The target is a DUF2004 domain-containing protein from Neisseria.

Target sequence: MDAFAAFLSELEKADDAARAALTEYLKRDSRYIDFHTEDTQTSRDAAKFVRTMQLIYISLWAKNPAFAVMDYMPANIESDEILAVKLHLDGSIFSIDWES

Starting nanobody, numbered sequentially along the chain: EVQLVESGGGLVQPGGSLRLSCAASGFLFLLNAMSWVRQAPGKGLEWIGRIFVLGGTNYNPSLKSLVTISRDNSKNTLYLQMNSLRAEDTATYYCATAPGPRVGIEGLKYWGQGTTVTVSS

Here is the predicted structure of the unmutated complex.
């Protein structure tokens, strides 16, 4: 499918956009950061937290319309908790959901 | 249909270096994080590290100075570079993966058969 291939050819651009959206999500809602830093004395700055996150998995959904999900999680913490960034295949983000 | 095949193991002298390869097929390699795990004779599984979709890495702190994980998406191949090898690094080395966001050893679903590294003078 050409649309999936086009999306994947610009994956680093999609990652940049996803990280910007994650930063705004975490500024508006601190619950995900609070869950992962409850026992620490470190700063809970949203942008710094997103720098610790890594893209661990991508899924492609042939729905109507088709979309992609980019799963992010903190790389240096054991966690079953992900932030799923959901994107149209043009790279625009339509949802961020906390999933486990 | 998922297949992971390790290669590059063998006998190496203490202080030596070795690069292991893992050839992947039957899944979209570029969409998945990949892991290395080892098992010394008579011991349990020891997680070495993982590499994420875009190339970031996370290592077992006790091994961080000795290993480097890299990937080549054009060849569907995962690599483990090991340096300054010692007798305690003698083990069977496995590459492993899971579809989805699982990151620990217990979440790894697909494993290779392993390649054996023996460090002996």
């Amino acid at each position: 499918m050409d649309a999936f291939a086009a999306f994947l050819s610009e994956l680093e651009k999609a990652d940049d956009a996803a990280r910007a959206a994650l930063t705004e999500y975490l500024k508006r809602d601190s619950r995900y950061i609070d869950f992962h830093t409850e026992d620490t004395q470190t700063s809970r700055d949203a942008a710094k937290f997103v720098r610790t996150m890594q893209l661990i998995y991508i899924s492609l959904w042939a729905k109507n319309p088709a979309f992609a999900v980019m799963d992010y999680m903190p790389a240096n913490i054991e966690s079953d908790e992900i932030l799923a960034v959901k994107l149209h295949l043009d790279g625009s983000i339509f949802s961020i959901d906390w999933e486990s | 249909e998922v297949q992971l095949v390790e290669s590059g193991g063998g006998l190496v002298q203490p202080g030596g270096s070795l690069r292991l390869s893992c050839a992947a097929s039957g899944f979209l390699f570029l969409l998945n994080a990949m892991s290395w795990v080892r098992q010394a004779p008579g011991k349990g599984l020891e997680w070495i590290g993982r590499i994420f979709v875009l190339g970031g890495t996370n290592y077992n702190p006790s091994l961080k100075s000795l290993v480097t994980i890299s990937r080549d998406n054009s060849k569907n191949t995962l690599y483990l570079q090991m340096n300054s090898l010692r007798a305690e690094d003698t083990a069977t080395y496995y590459c492993a993966t899971a579809p989805g966001p699982r990151v620990g050893i217990e979440g790894l679903k697909y494993w290779g058969q392993g390649t054996t590294v023996t460090v002996s003078s």

All structures and effects on binding were computed with a model rather than measured.

The first mutant combined Leu31Met and Gly100Leu, and computed binding stayed about level, so the starting design remained the reference. In CDR1, methionine kept leucine's contacts with target Leu8, Ile58 and Leu60 and its backbone hydrogen bond to Ile58, while also reaching Ser59. In CDR3, residue 100 only grazed target Tyr57 before and after. Methionine probably did much the same hydrophobic job as leucine.

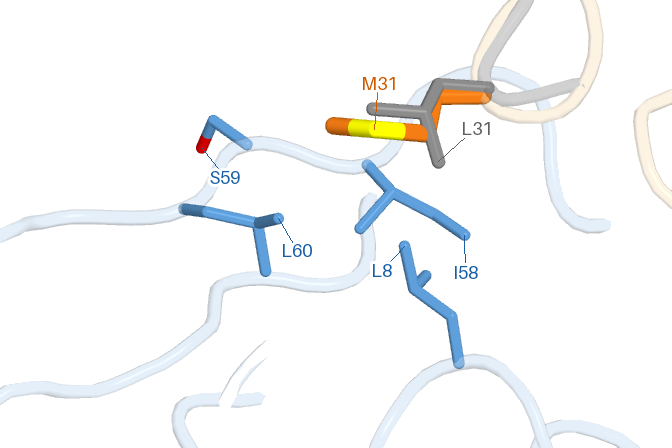
Leu31Met beside target Leu8, Ile58, Ser59 and Leu60, with the old side chain gray, the new one orange and target residues blue. The close-ups each come from a single predicted structure, whose polar contacts are dashed; the text goes by what most predictions agree on, which may be fewer bonds.

Val103Leu, in CDR3, gave a predicted gain and became the reference. Both side chains lay against target Ile56 and Met73, and the longer leucine may have filled this hydrophobic patch better. Nearby, binder Pro101 picked up contacts with target Tyr57 and Asp71, although binder Phe52 lost target Leu55.

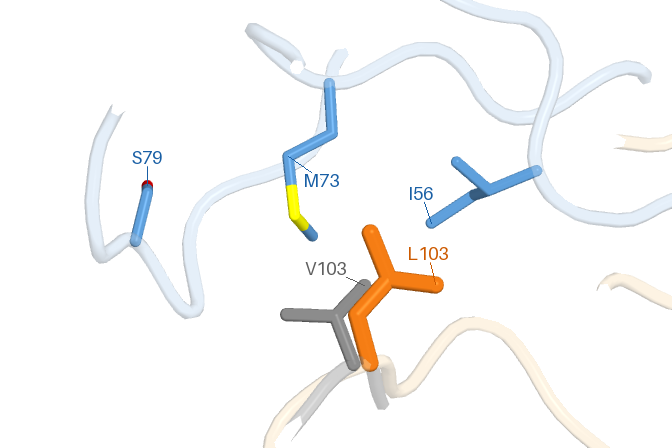
Val103Leu with target Ile56, Met73 and Ser79.

Leu31Val and Phe52Tyr together were predicted to strengthen binding, and both were carried forward. Valine retained the backbone hydrogen bond and contact with target Ile58 but gave up Leu8 and Leu60. In CDR2, tyrosine met target Gln54, Ile56 and Ala75, just as phenylalanine had. These contacts did not explain the gain, and neither mutation could be credited alone.

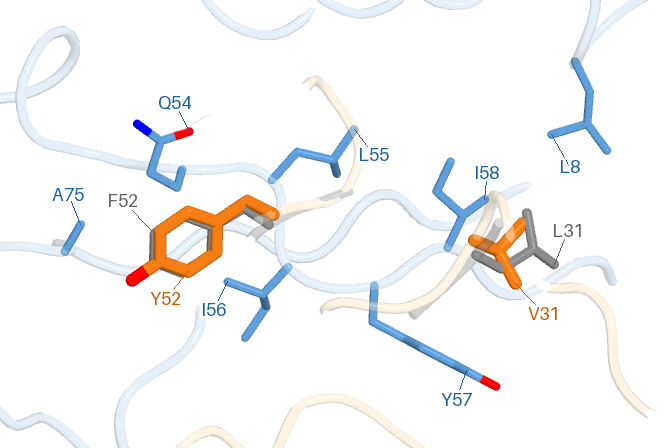
Leu31Val and Phe52Tyr among target Leu8, Gln54, Ile56, Ile58 and Ala75.

With Gly56Val and Gly100Leu, computed binding went down, and the pair was dropped. Valine in CDR2 settled against target Gln54, which glycine had only brushed, while residue 100 stayed at the fringe of target Tyr57. Glycine permits backbone shapes that other residues resist, so either replacement may have strained its loop.

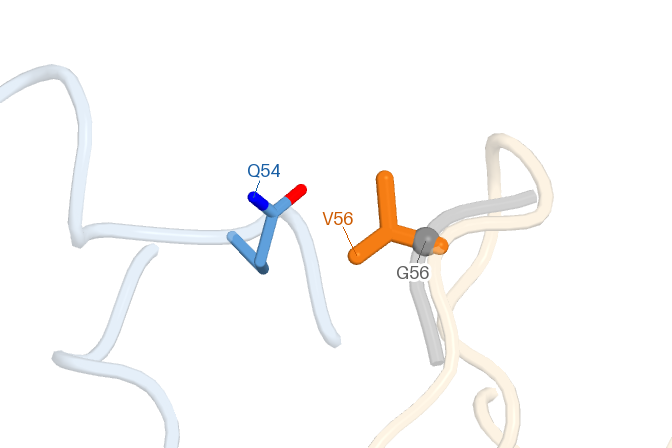
Gly56Val next to target Gln54.

Tyr52Phe with Pro101Arg made no appreciable difference to predicted binding, and the reference stood. The ring at position 52 kept its partners. In CDR3, arginine formed salt bridges with target Asp71 and Glu99 but lost proline's contacts with target Ile56 and Tyr57. The backbone hydrogen bond from binder Ala33 to target Ile56 also disappeared. The new charge pairs may simply have offset these losses.

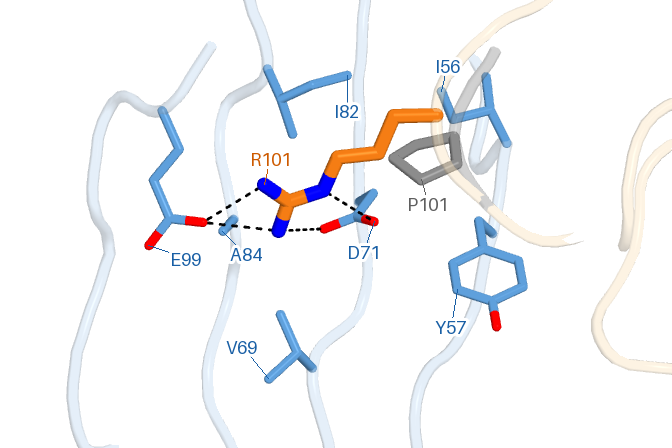
Pro101Arg with target Ile56, Tyr57, Asp71, Ile82 and Glu99.

Pairing Ala33Gln with Tyr52Asn brought a large predicted loss. Glutamine in CDR1 preserved the backbone hydrogen bond to target Ile56 and leaned on that residue. Asparagine hydrogen-bonded to target Gln54 but no longer covered Ile56 and Ala75 as tyrosine had, and binder Leu103 also lost target Ile56. Removal of the ring was a plausible cause, though this mutant did not isolate it.

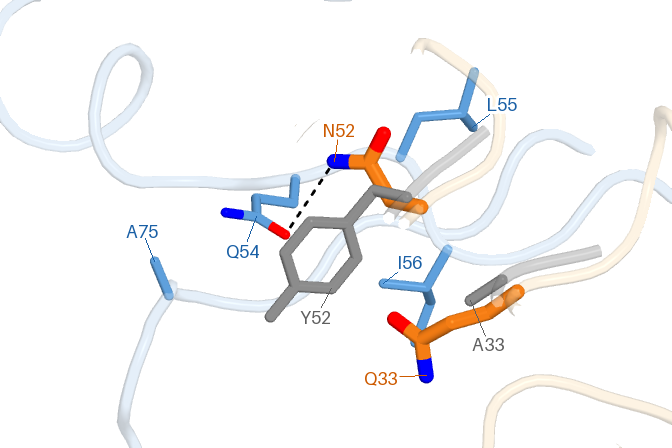
Ala33Gln and Tyr52Asn near target Gln54, Leu55, Ile56 and Ala75.

Val53Tyr, in CDR2, was predicted to weaken binding greatly. Valine had nestled against target Leu55 and Ile56 while its backbone hydrogen-bonded to Leu55. The mutant could not be placed reliably on the target, so its contacts were unknown. One reasonable inference is that a bulky ring does not fit where the two backbones approach so closely.

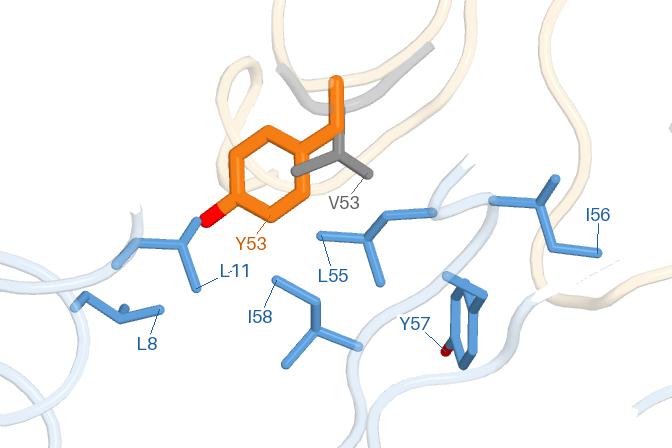
Val53Tyr with target Leu8, Leu11, Leu55, Ile56 and Ile58.

When Tyr52Asn was combined with Gly100Ser, computed binding fell sharply. Asparagine again hydrogen-bonded to target Gln54, and it touched Leu55, but it lost Ile56 and Ala75. Serine found no lasting partner, and binder Pro101 and Leu103 both came away from target Ile56. The two mutants containing Asn52 suggested that a polar bond was a poor substitute for a broad aromatic surface.

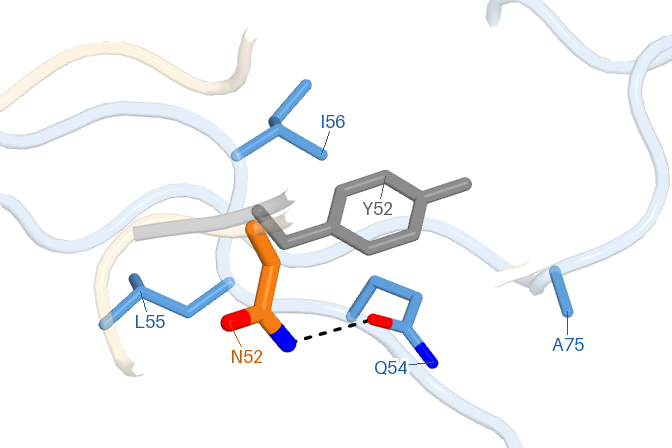
Tyr52Asn facing target Gln54, Leu55, Ile56 and Ala75.

Val31Tyr on its own produced a large predicted loss. Tyrosine maintained valine's interactions with target Ile58 and reached Leu8, but binder Leu30 lost its own contact with that leucine, and binder Leu103 lost target Met73. The ring may have crowded its neighbour and shifted the nanobody, which shows why a new contact has to be weighed against changes elsewhere.

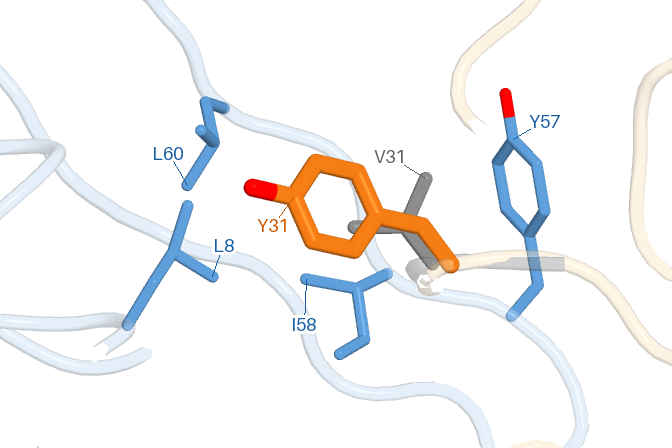
Val31Tyr beside target Leu8, Tyr57, Ile58 and Leu60.

Gly56Ala left computed binding essentially unchanged and was not adopted. The added methyl group turned a glancing approach to target Gln54 into a definite contact, with no other changes. A small side chain seemed to be tolerated here, but probably buried too little surface to matter.

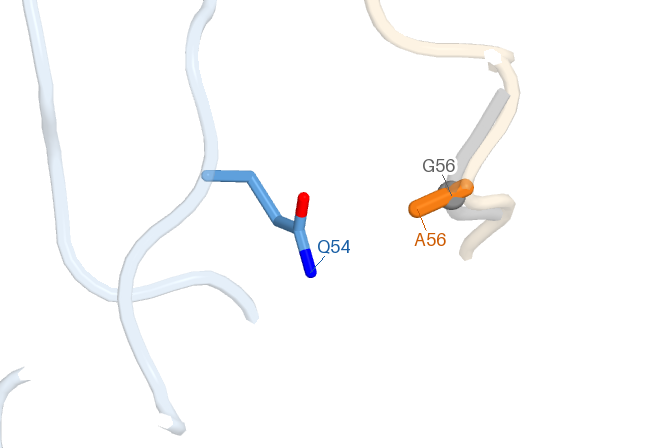
Gly56Ala next to target Gln54.

Tyr52Ile sent computed binding steeply down. Isoleucine still touched target Gln54 and Ile56 but missed Ala75. The effects spread: binder Asn32 lost target Tyr57, binder Val53 lost target Ile56, and binder Ala33 lost its backbone hydrogen bond. This single mutation suggested that hydrophobicity was not enough at position 52, and that a flat ring helped seat the surrounding loops.

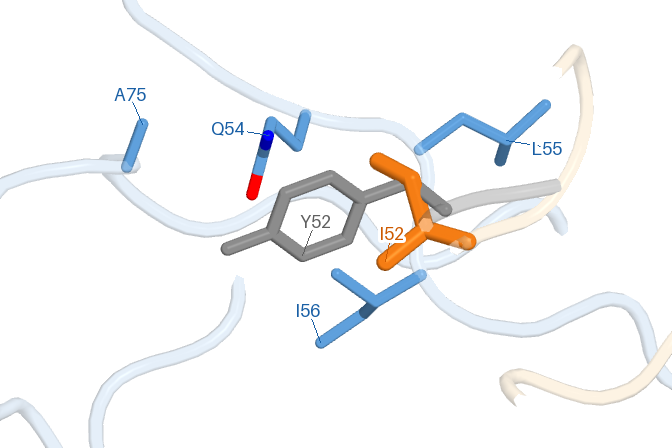
Tyr52Ile with target Gln54, Leu55, Ile56 and Ala75.

Asn58Phe, in CDR2, was roughly neutral for predicted binding and was not retained. Asparagine's hydrogen bond to the backbone of target Ala75 gave way to a contact between the ring and target Asn76, while binder Leu103 lost target Met73. The exchange along this target loop appeared to be about even.

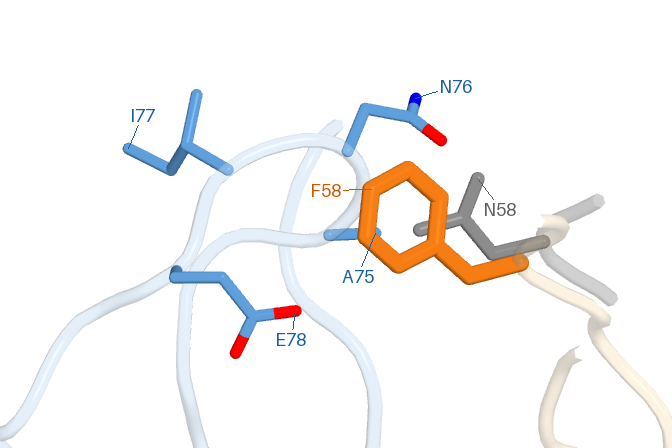
Asn58Phe alongside target Ala75, Asn76, Ile77 and Glu78.

Ala33Asp was predicted to weaken binding. The backbone hydrogen bond to target Ile56 persisted, so the contacts offered no direct explanation. A likely cost was placing a carboxylate near a hydrophobic side chain, where it would shed water without a compensating positive charge.

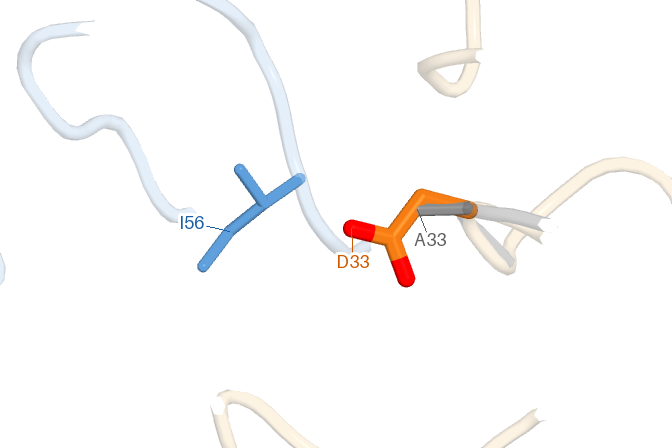
Ala33Asp beside target Ile56.

The mutant carrying Val31Arg and Gly56Tyr showed a large predicted loss. Arginine kept valine's backbone hydrogen bond and contact with target Ile58, and tyrosine lay against target Gln54 and Ala75, where glycine had made hardly any contact. A charge near the hydrophobic Ile58, or strain from replacing glycine, could have been responsible, but the pair did not distinguish them.

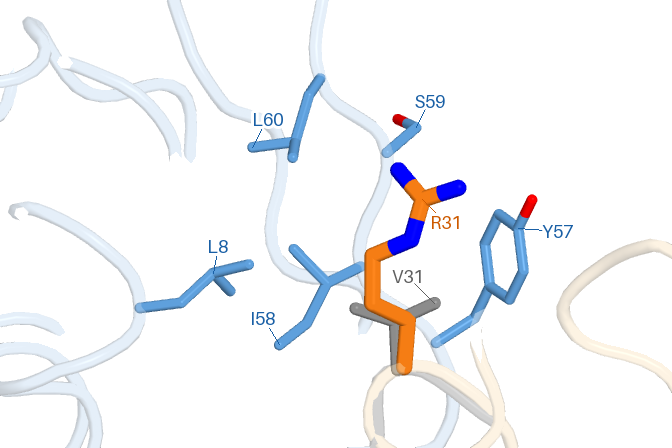
Val31Arg among target Leu8, Tyr57, Ile58, Ser59 and Leu60.

With Pro99Leu and Leu103Tyr, computed binding went up, and this CDR3 pair joined Val31 and Tyr52 in the new reference. Tyr103 kept leucine's contacts with target Ile56 and Met73, extended to Pro74 and hydrogen-bonded to its backbone. Tyrosine suits such a site because its ring can cover nonpolar surface while its hydroxyl reaches a polar group. Leu99 only skimmed target Tyr57, where proline had had no stable partner. The contacts pointed to position 103, although removing proline may also have helped by changing the loop's shape.

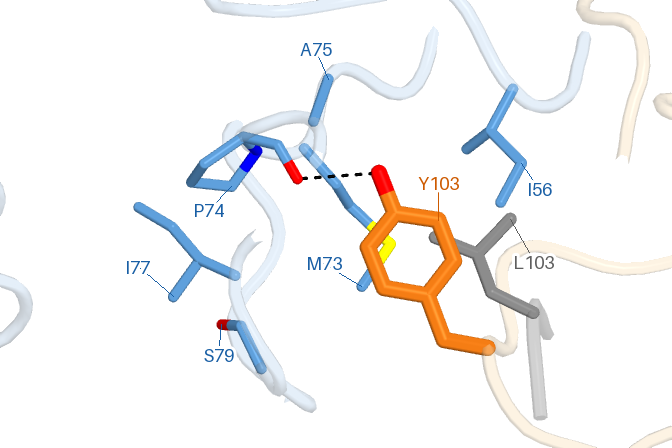
Leu103Tyr with target Ile56, Met73, Pro74 and Ala75.

Leu54His, in CDR2, caused a large drop in computed binding. Leucine had bridged Leu11 and Asp15 in the target's helical region and Leu55 on its strand. Histidine touched target Leu11, Glu12 and Asp15 but let go of Leu55, and binder Tyr103 no longer rested against target Pro74. Despite the nearby acidic residues, the site appeared to prefer an aliphatic side chain.

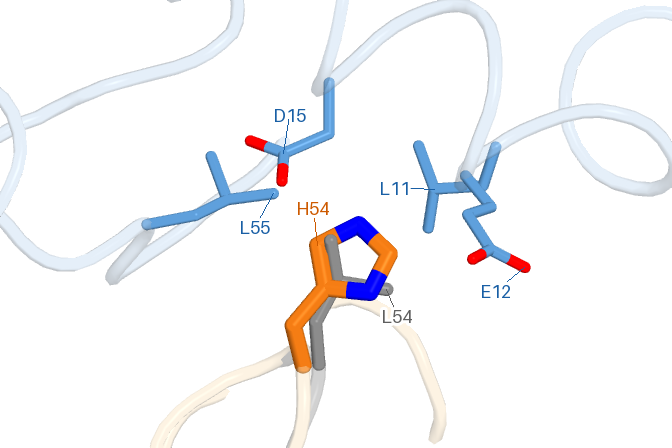
Leu54His near target Leu11, Glu12, Asp15 and Leu55.

Asn58Leu plus Gly100Tyr was predicted to weaken binding severely. Leucine made firmer contact with target Ala75 than asparagine did in this reference, while Tyr100 had no consistent partner. Binder Arg102 gained salt bridges to target Asp71 and Glu99, but binder Tyr103 lost target Ile56, Met73 and the hydrogen bond to Pro74. CDR3 seemed to have rearranged, and the new charge pairs did not make up for it.

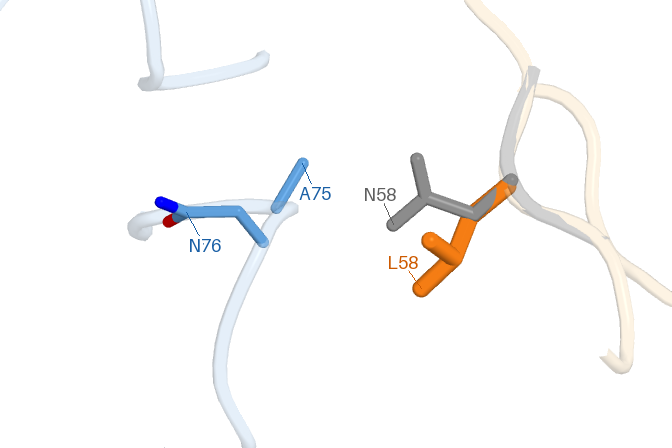
Asn58Leu beside target Ala75 and Asn76.

Val31Tyr together with Arg102Trp resulted in a predicted loss. Tyrosine added target Leu60 to the Leu8 and Ile58 contacts that valine made in this reference, and binder Leu30 again lost target Leu8. In CDR3, tryptophan pressed against target Ile56, which arginine had scarcely reached, while binder Tyr103 left it and met target Ser79 and Asp80. Each new ring may have displaced a useful neighbour.

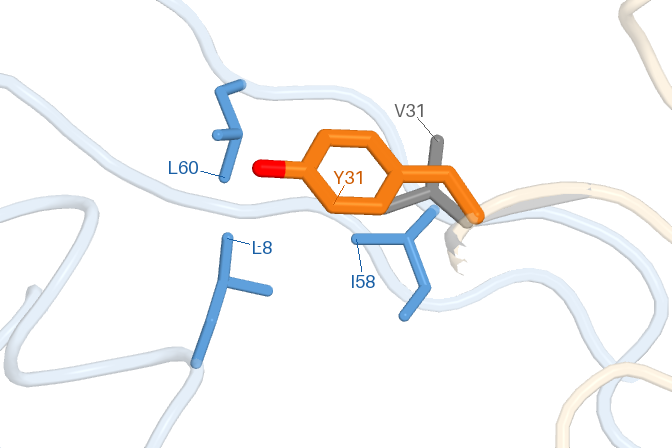
Val31Tyr with target Leu8, Ile58 and Leu60.

After Ala33Ile, computed binding was about the same, and the reference was kept. Isoleucine still contacted target Ile56, but the backbone hydrogen bonds from binder residues 33 and 53 were lost. Binder Tyr103 gained hydrogen bonds to the backbone of target Ile77 and Ser79, perhaps in compensation. Position 33 seemed to accept nonpolar bulk more readily than a negative charge.

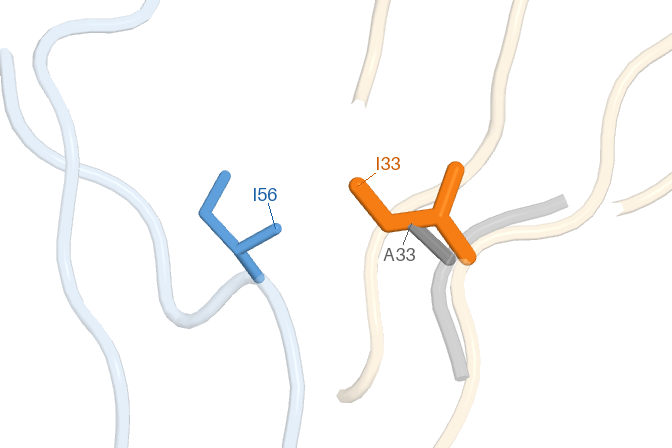
Ala33Ile beside target Ile56.

The best design overall carried Leu31Val, Phe52Tyr, Pro99Leu and Val103Tyr relative to the start. It was predicted to bind far better than the starting nanobody, and its interface was modelled with confidence.

Final sequence: EVQLVESGGGLVQPGGSLRLSCAASGFLFLVNAMSWVRQAPGKGLEWIGRIYVLGGTNYNPSLKSLVTISRDNSKNTLYLQMNSLRAEDTATYYCATALGPRYGIEGLKYWGQGTTVTVSS

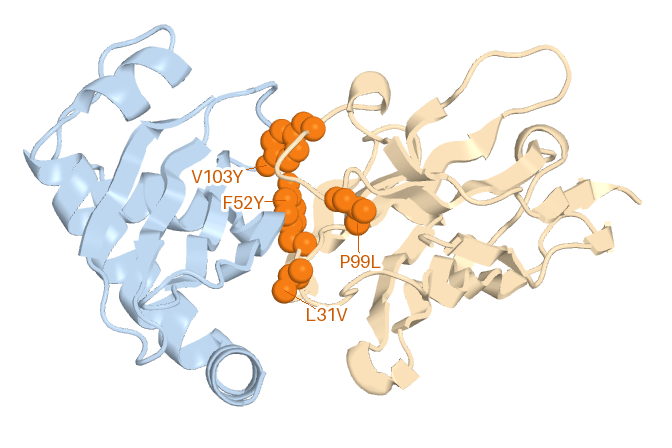
The whole final complex, with the target pale blue, the binder pale orange and the side chains that differ from the start as orange spheres.

On this target, the predictions favored a binder that hydrogen-bonds to the strand running from Gln54 to Ile58 and covers the hydrophobic surface around it. Binder residues 31, 33 and 53 supplied the backbone bonds, to target Ile58, Ile56 and Leu55 respectively. Compact nonpolar side chains suited them: valine at 31 and 53, and alanine at 33, where isoleucine was also tolerated.

Around that core, the predictions favored an aromatic ring at binder position 52 over target Gln54 and Ile56, and leucine at 54 between target Leu11 and Leu55. At 103, leucine did better than valine against target Ile56 and Met73, and tyrosine, introduced with Leu99, did better again and reached the backbone of target Pro74. Binder Leu30, Asn32 and Pro101 completed the contact surface.

The predictions argued against tyrosine at binder positions 31 and 53, aspartate at 33, histidine at 54 and loss of the ring at 52. Mutants that enlarged the glycines at 56 or 100, or added salt bridges to target Asp71 and Glu99, brought no predicted gain. Extra contacts generally counted for less than keeping the backbone bonds and the central nonpolar contacts in place.